The target is an excisionase family DNA-binding protein from Desulfobulbus.

Target sequence: MSILNQKYITYAEAQELYSVGRSRLQRLVVNGVIEAYRPGKETLLDSASLHIWFQSTKIKPVARRGRPRRNAPRK

Starting antibody Fv, with the heavy chain (HC) and light chain (LC) each numbered sequentially: VH: EVQLQQSGVELVRAGSSVKMSCKASGYTFTNHPMNWVKQRPGQGLEWIGYNKPEADSTTYNEKFKGKTTLTVDKSSNTAYMQLRSLTSEDSAVYFCARRPSFRHGDPREYWGQGTTLTVSS VL: DIQMTQIPSSLSASLGDRVSISCRASQDIDNVLNWYQQKPDGTIKLLIYFANNLQSGVPSRFSGSGSGTDYSLTISNLEQEDIATYFCQQALSKPATFGGGTKLEIK

Folding the sequences together gives this model.
């Protein structure tokens, strides 16, 4: 469930991990699609729902070993 | 086990108000937002809004903002919806639905059985 | 608001058939698309979330596909219990909006 052993991740971490633009992530968060948690100044994103959403957007590749994120299509 | 028990059938006069309930059990009430949905006979579904008990916040579909008030009572694990200034257009089945909470490890959505409201002239 | 156009509005099929229901959004909804089943007694349950993820307990003969603005629900090997009305819903942008529904009958 945790992607970087983290239940919650920052926008910057999500962008790095999934190669997804900030504006797209913000739309998902602002509209409540991905749960967000703000214990201080920084917004933390629910990594579980984010991961499930990201997987739903992938074009299913021909069978490949390793590095699935590098070969995933982006929107 | 998770259950959402909605209040019974309502038959009311136009111009009055009604308040219906959705009693939750079998989970931590504050971990999950509660949606409300309207279904008119022979028509589709309309999202009314939700309450986030954890944040003490409510979000409305703008179409319903002047018609509805969504509240919760955390001590009784009960969500409420009040409709005001009733017209025949408000005759419908109203559902509550518990949203998933992936961050609390509970990804299931549950629906109440619906409350039928009939508004008479 | 994002409009959801669902086709067909009604559908008649035989046991064992494979059917598909189409759902089109007026703009890209980033796979934030749910499918719901409403049984004749009025009870509603979630079948599929994020376009192609089966809710636990939903039979594998249900599947979802699509991206962008075009999505579909496929039901393989139709069973008597699949008599229902099916709704798609986008949940990307507020207000969340539903398709008009597809009433499935088994002949």
């Amino acid at each position: 469930m945790s992607i970087l052993n983290q239940k919650y991740i920052t926008y910057a971490e999500a962008q790095e991990l999934y190669s997804v633009g900030r504006s797209r992530l913000q739309r998902l968060v602002v509209n409540g699609v991905i749960e967000a948690y703000r214990p201080g100044k920084e917004t933390l994103l629910d990594s579980a729902s984010l991961h499930i959403w990201f997987q739903s957007t992938k074009i299913k590749p021909v069978a490949r070993r390793g590095r699935p994120r590098r070969n995933a299509p982006r929107k | 086990e998770v259950q959402l028990q909605q209040s019974g059938v309502e038959l009311v006069r136009a111009g009055s108000s009604v308040k219906m309930s959705c009693k939750a059990s079998g989970y931590t009430f504050t971990n999950h937002p509660m949606n409300w949905v309207k279904q008119r006979p022979g028509q589709g579904l309309e999202w009314i809004g939700y309450n986030k008990p954890e944040a003490d916040s409510t979000t409305y579909n703008e179409k319903f903002k002047g018609k509805t008030t969504l509240t919760v009572d955390k001590s009784s694990n009960t969500a409420y919806m009040q409709l005001r200034s009733l017209t025949s257009e408000d005759s419908a089945v109203y559902f509550c639905a518990r949203r998933p909470s992936f961050r609390h490890g509970d990804p299931r959505e549950y629906w109440g059985q619906g409350t039928t409201l009939t508004v008479s002239s | 608001d994002i409009q959801m156009t669902q086709i067909p509005s009604s559908l008649s099929a035989s046991l064992g058939d494979r059917v598909s229901i189409s759902c089109r959004a007026s703009q890209d909804i980033d796979n934030v698309l749910n499918w719901y089943q409403q049984k004749p007694d009025g009870t509603i349950k979630l079948l599929i979330y994020f376009a192609n993820n089966l809710q636990s307990g939903v039979p594998s003969r249900f599947s979802g596909s699509g991206s962008g603005t075009d999505y579909s629900l496929t039901i393989s090997n139709l069973e008597q219990e699949d008599i229902a009305t099916y709704f798609c819903q986008q949940a990307l942008s507020k207000p969340a909006t539903f398709g008009g529904g597809t009433k499935l009958e088994i002949k």

All structures and binding outcomes here come from prediction, and none has been measured.

## Candidate 1

If LC D28N + F50Y is tested, it should come out far behind the template, the best design so far. In the template, LC Asp28 only grazes target Arg27, while LC Phe50 lies against target Val33, Ile52 and Trp53. A hydroxyl may sit poorly on that hydrophobic patch, but no reliable pose emerges, and the two changes cannot be separated.

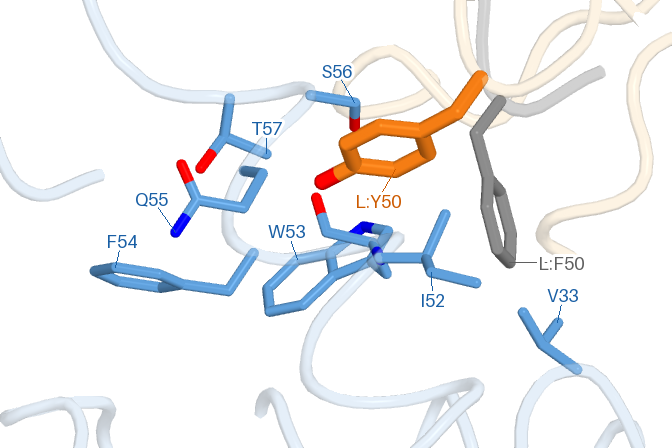
LC F50Y, overlaid on the template's pose near target Val33, Ile52 and Trp53, with the old side chain gray, the new one orange and the target blue. Throughout, dashed lines are the polar contacts of just the one model drawn; the discussion ignores those that don't recur across predictions.

## Candidate 2

For HC F102W, the predicted call is worse. HC Phe102, in CDR-H3, rests on Ser49 and Ile52 of a target helix. The variant cannot be placed with confidence, which suggests that the larger indole does not fit there.

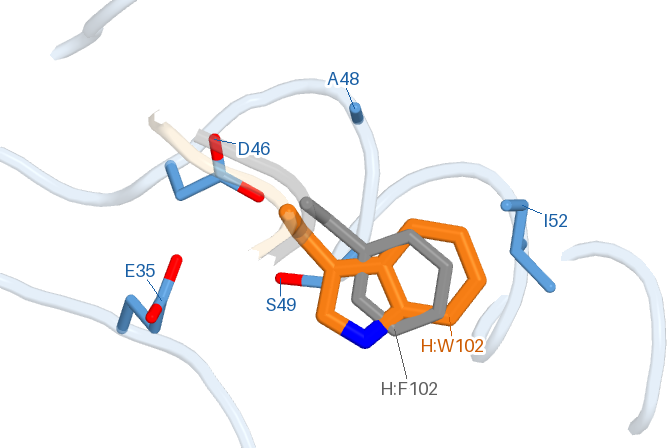
HC F102W beside target Ser49 and Ile52.

## Candidate 3

The LC D28T + L92R variant is predicted to bind far more weakly than the template. LC Leu92 lies along target Arg27 and hydrogen-bonds through its backbone to target Asn31. Adding a positive charge near Arg27 while removing a negative one could cause repulsion, although there is no dependable pose to confirm this.

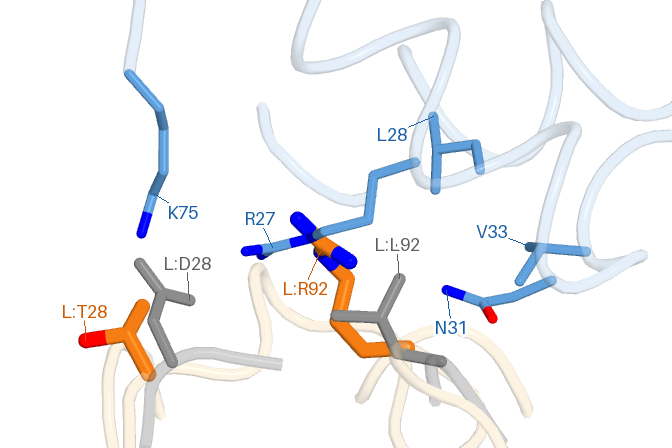
LC D28T + L92R, overlaid on the template's pose near target Arg27 and Leu28.

## Candidate 4

LC D28E + L92H should come out behind the template if tested. Glutamate keeps the charge near target Arg27, while histidine replaces the aliphatic surface of LC Leu92 with a polar ring. The pose is again uncertain, and either change could be responsible.

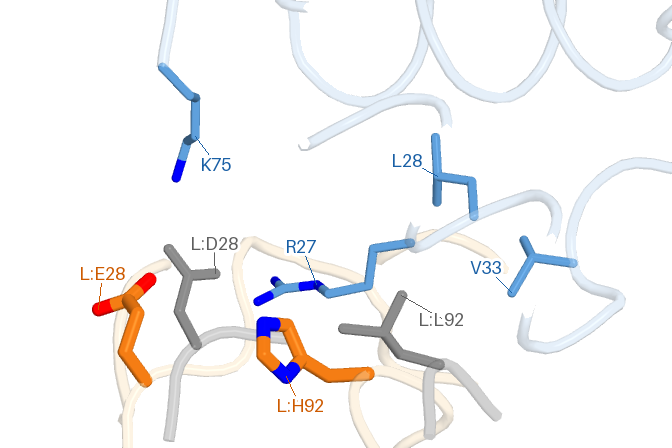
LC D28E + L92H, overlaid on the template's pose near target Arg27 and Leu28.

## Candidate 5

For HC E54D + LC A91W + LC A96S, the computed call is better. LC Ala91 scarcely reaches target Val33, whereas tryptophan packs against it. The other positions make no lasting target contact before or after, so added hydrophobic burial is a plausible cause, though it is not isolated. All three changes enter the template.

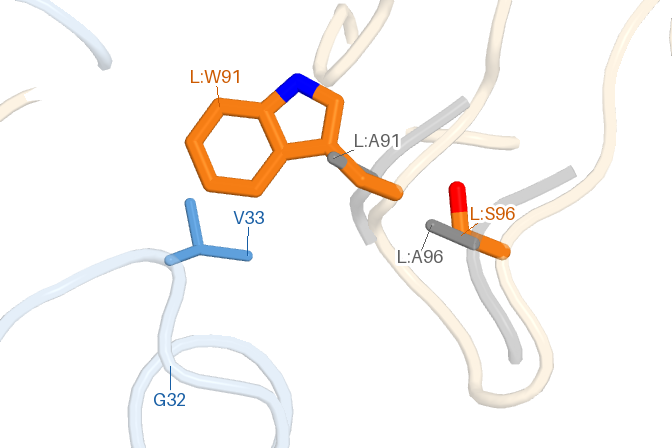
LC A91W + A96S near target Gly32 and Val33.

## Candidate 6

Set against this template, the LC K94I variant is a far stronger binder in the prediction. Both side chains, in CDR-L3, pack on target Asn31, and the backbone bond from LC Leu92 to that residue is lost. The contacts alone do not explain the gain, but isoleucine may avoid the cost of partly burying a charge. The change is kept.

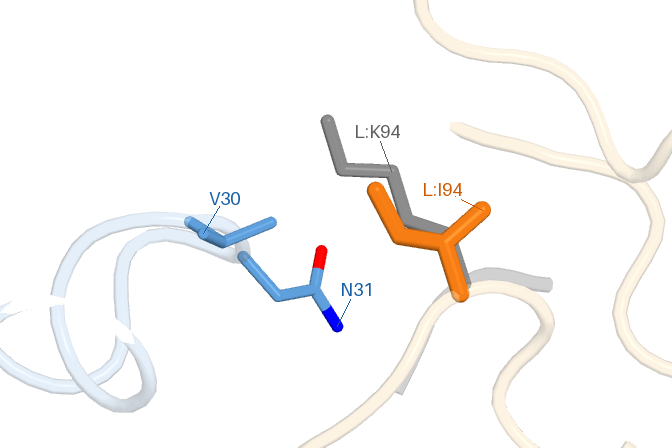
LC K94I beside target Val30 and Asn31.

## Candidate 7

If tested, HC F102P + P107N should fall far behind the template. The ring resting on target Ser49 and Ile52 is removed, while HC Pro107 has no stable target contact to lose. Moving a proline within CDR-H3 may reshape the loop, but no trustworthy pose is available to show it.

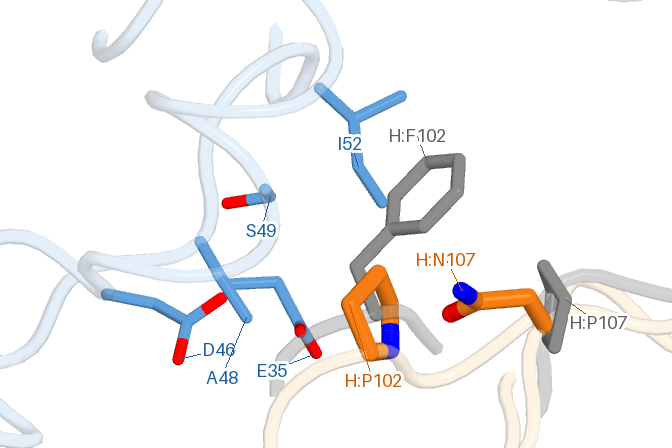
HC F102P + P107N near target Ser49 and Ile52.

## Candidate 8

For HC R103Y + LC V32E + LC W91L, the predicted call is far worse. HC Arg103 forms a salt bridge with target Glu35 and lies against Asp46, while LC Val32 and Trp91 cover target Val33. The changes remove the charge pair, put an acid by the valine and shrink its cover. Any of these could account for the lack of a settled pose.

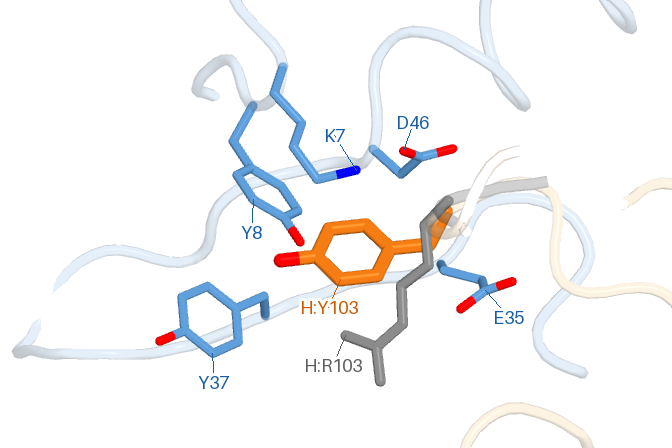
HC R103Y, overlaid on the template's pose near target Glu35 and Asp46.

## Candidate 9

The HC P100Q + HC R103E + LC D28E variant is modelled as a weaker binder than the template. HC Glu103 hydrogen-bonds to target Tyr8 and Tyr37, but the salt bridge with Glu35 becomes a close approach of like charges, probably a penalty. LC Glu28 loses the backbone bond that aspartate makes to target Arg27 in this template, and LC Asp30 no longer packs on target Trp53. HC position 100 has no steady contact in either form.

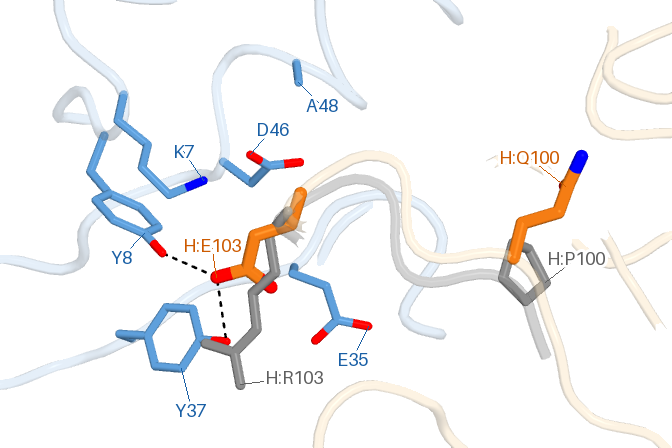
HC P100Q + R103E near target Tyr8, Glu35, Tyr37 and Asp46.

## Candidate 10

If HC Y50G + HC R99M + LC L92N is tested, it should trail the template by a wide margin. HC Tyr50 brushes target Asn31, HC Arg99 hydrogen-bonds to that residue's backbone, and LC Leu92 packs on target Arg27 and Leu28. Methionine cannot donate that bond, and asparagine offers little hydrophobic surface. With no convincing pose, the loss cannot be apportioned.

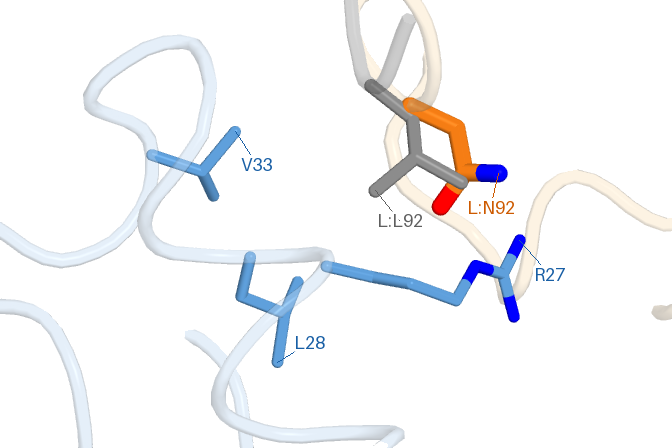
LC L92N, overlaid on the template's pose near target Arg27 and Leu28.

## Candidate 11

For HC F102P + LC N31I, the computed call is no real difference. Proline keeps the packing on target Ser49 and Ile52, so an aromatic ring seems dispensable here. LC Ile31 trades a hydrogen bond to the backbone of target Ser56 for packing across Trp53, Ser56 and Thr57. Elsewhere, HC Arg103 bonds to target Tyr37 and LC Asn53 to target Ser56. Gains and losses may cancel, and the template stands.

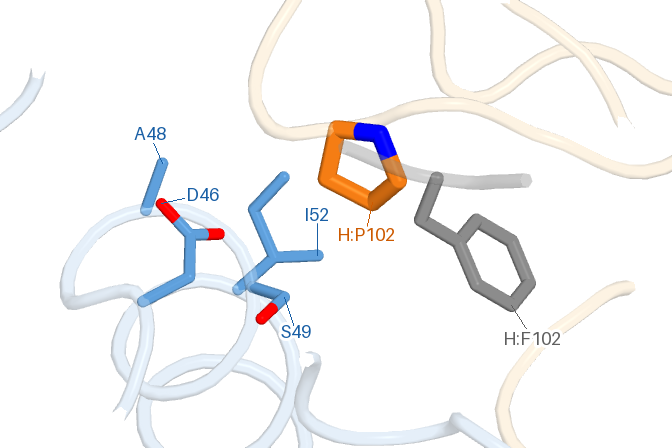
HC F102P beside target Ser49 and Ile52.

## Candidate 12

The LC F50L variant is predicted to bind about as well as the template. Leucine keeps target Ile52 and reaches Ser56, but gives up Val33 and Trp53, while HC Arg103 gains a bond to target Tyr37. A smaller hydrophobic residue appears adequate in CDR-L2, but the template is unchanged.

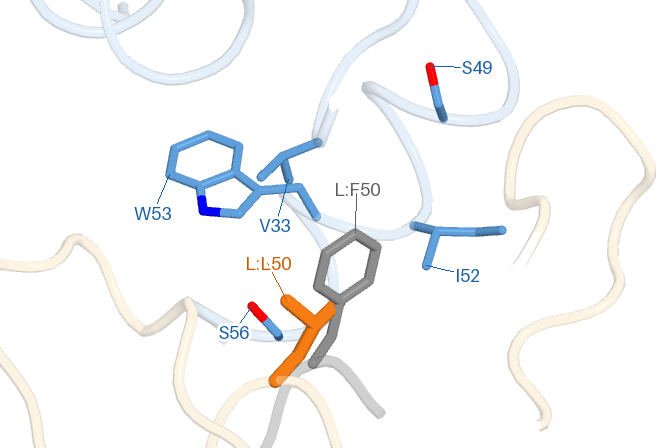
LC F50L among target Val33, Ile52, Trp53 and Ser56.

## Candidate 13

LC N31I + F50L should come out ahead of the template if tested. Isoleucine spreads over target Trp53, Ser56 and Thr57, and leucine covers Ile52 and Ser56. The pose shifts: HC Arg99 gains a bond to target Asn31, HC Arg103 bonds to target Tyr37, and LC Asn52 meets target Lys60, although LC Asp30 loses a salt bridge with target Arg27. Since F50L alone is neutral, isoleucine probably contributes, perhaps by covering the tryptophan that leucine vacates. Both changes are carried forward.

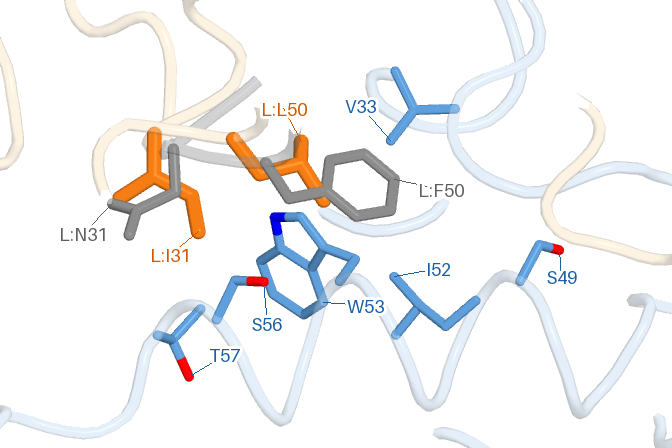
LC N31I + F50L against target Ile52, Trp53, Ser56 and Thr57.

## Candidate 14

For HC P53I + HC F102P + LC S93T, the predicted call is far worse. HC position 53 stays clear of steady contact, and LC Thr93 keeps serine's backbone bond to target Asn31. The pose moves, and this time HC Pro102 retains target Ser49 but not Ile52. HC Arg99 also loses a bond to target Asn31. These losses may outweigh the new contact between LC Leu50 and target Trp53, though no single change is isolated.

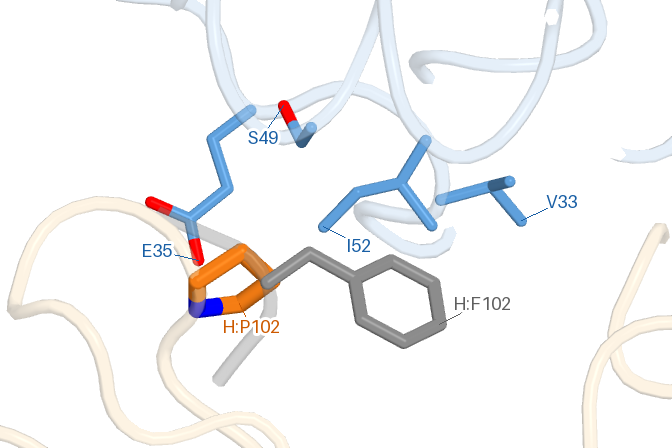
HC F102P near target Ser49 and Ile52.

## Candidate 15

The HC Y50L + HC R103I + LC W91H variant is expected to bind far more weakly than the template. HC Tyr50 now hydrogen-bonds to target Asn31, and HC Arg103 pairs with target Glu35 and bonds to Tyr37. Aliphatic side chains can do neither, and histidine offers target Val33 less surface than LC Trp91. No reliable pose shows which loss matters most.

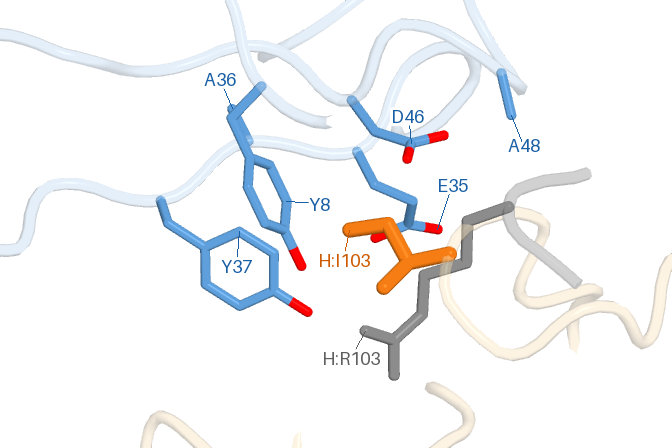
HC R103I near target Glu35, Tyr37 and Asp46.

## Candidate 16

If LC L92Y + I94K + P95T is tested, it should finish far behind the template. Tyrosine adds bulk against target Arg27 and Leu28, lysine returns beside target Asn31, and CDR-L3 loses a proline that may shape it without steadily touching the target. The pose is unresolved, but candidate 6 suggests that the lysine explains part of the loss.

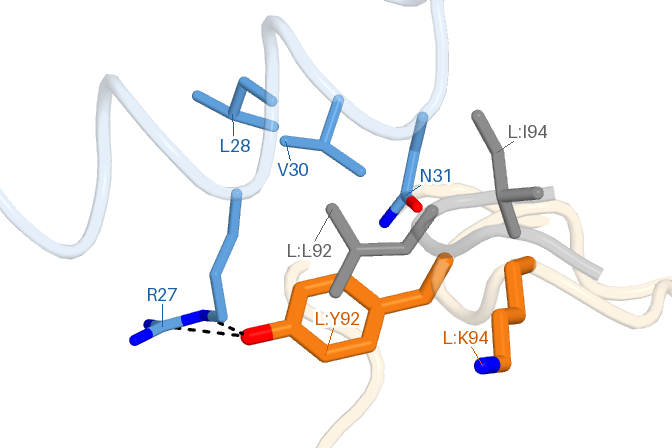
LC L92Y + I94K near target Arg27, Leu28 and Asn31.

## What the target wants from a binder

The best design is candidate 13, which carries HC E54D and LC N31I + F50L + A91W + K94I + A96S. It has a confidently modelled interface and is predicted to bind far better than the starting Fv.

Final sequence: VH: EVQLQQSGVELVRAGSSVKMSCKASGYTFTNHPMNWVKQRPGQGLEWIGYNKPDADSTTYNEKFKGKTTLTVDKSSNTAYMQLRSLTSEDSAVYFCARRPSFRHGDPREYWGQGTTLTVSS VL: DIQMTQIPSSLSASLGDRVSISCRASQDIDIVLNWYQQKPDGTIKLLIYLANNLQSGVPSRFSGSGSGTDYSLTISNLEQEDIATYFCQQWLSIPSTFGGGTKLEIK

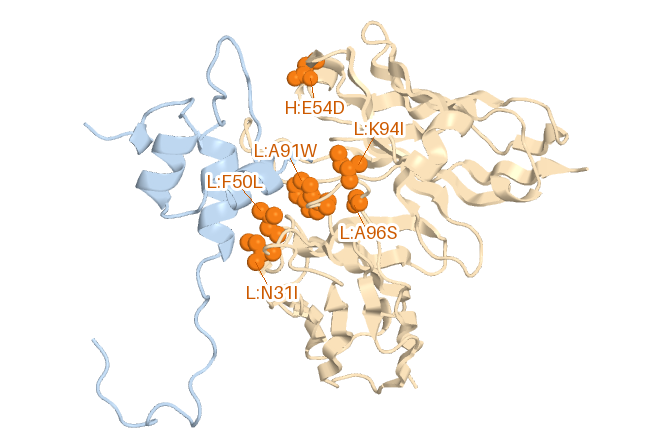
The final complex, with the target pale blue, the binder pale orange and the changed side chains as orange spheres.

The predictions favor hydrophobic light-chain contacts. Isoleucine at LC 94, beside target Asn31, is the clearest single gain. LC Val32 and Trp91 cover target Val33, and LC Leu92 lies on target Arg27 and Leu28. The target helix from Ser49 to Thr57 suits LC Ile31 paired with Leu50, together with HC Phe102.

Polar partners complete the modelled interface. HC Arg103 meets target Glu35 and Tyr37, and LC Asp30 pairs with target Arg24. HC Tyr50 and Arg99, with the backbone of LC 91 and 93, hydrogen-bond to target Asn31, while LC Asn52 and Asn53 bond to target Ser56.

The predictions most directly disfavor tryptophan at HC 102 and lysine at LC 94. Every replacement of HC Arg103, LC Leu92 or LC Asp28 also fares worse, but always alongside other changes, so keeping those residues is a more tentative recommendation.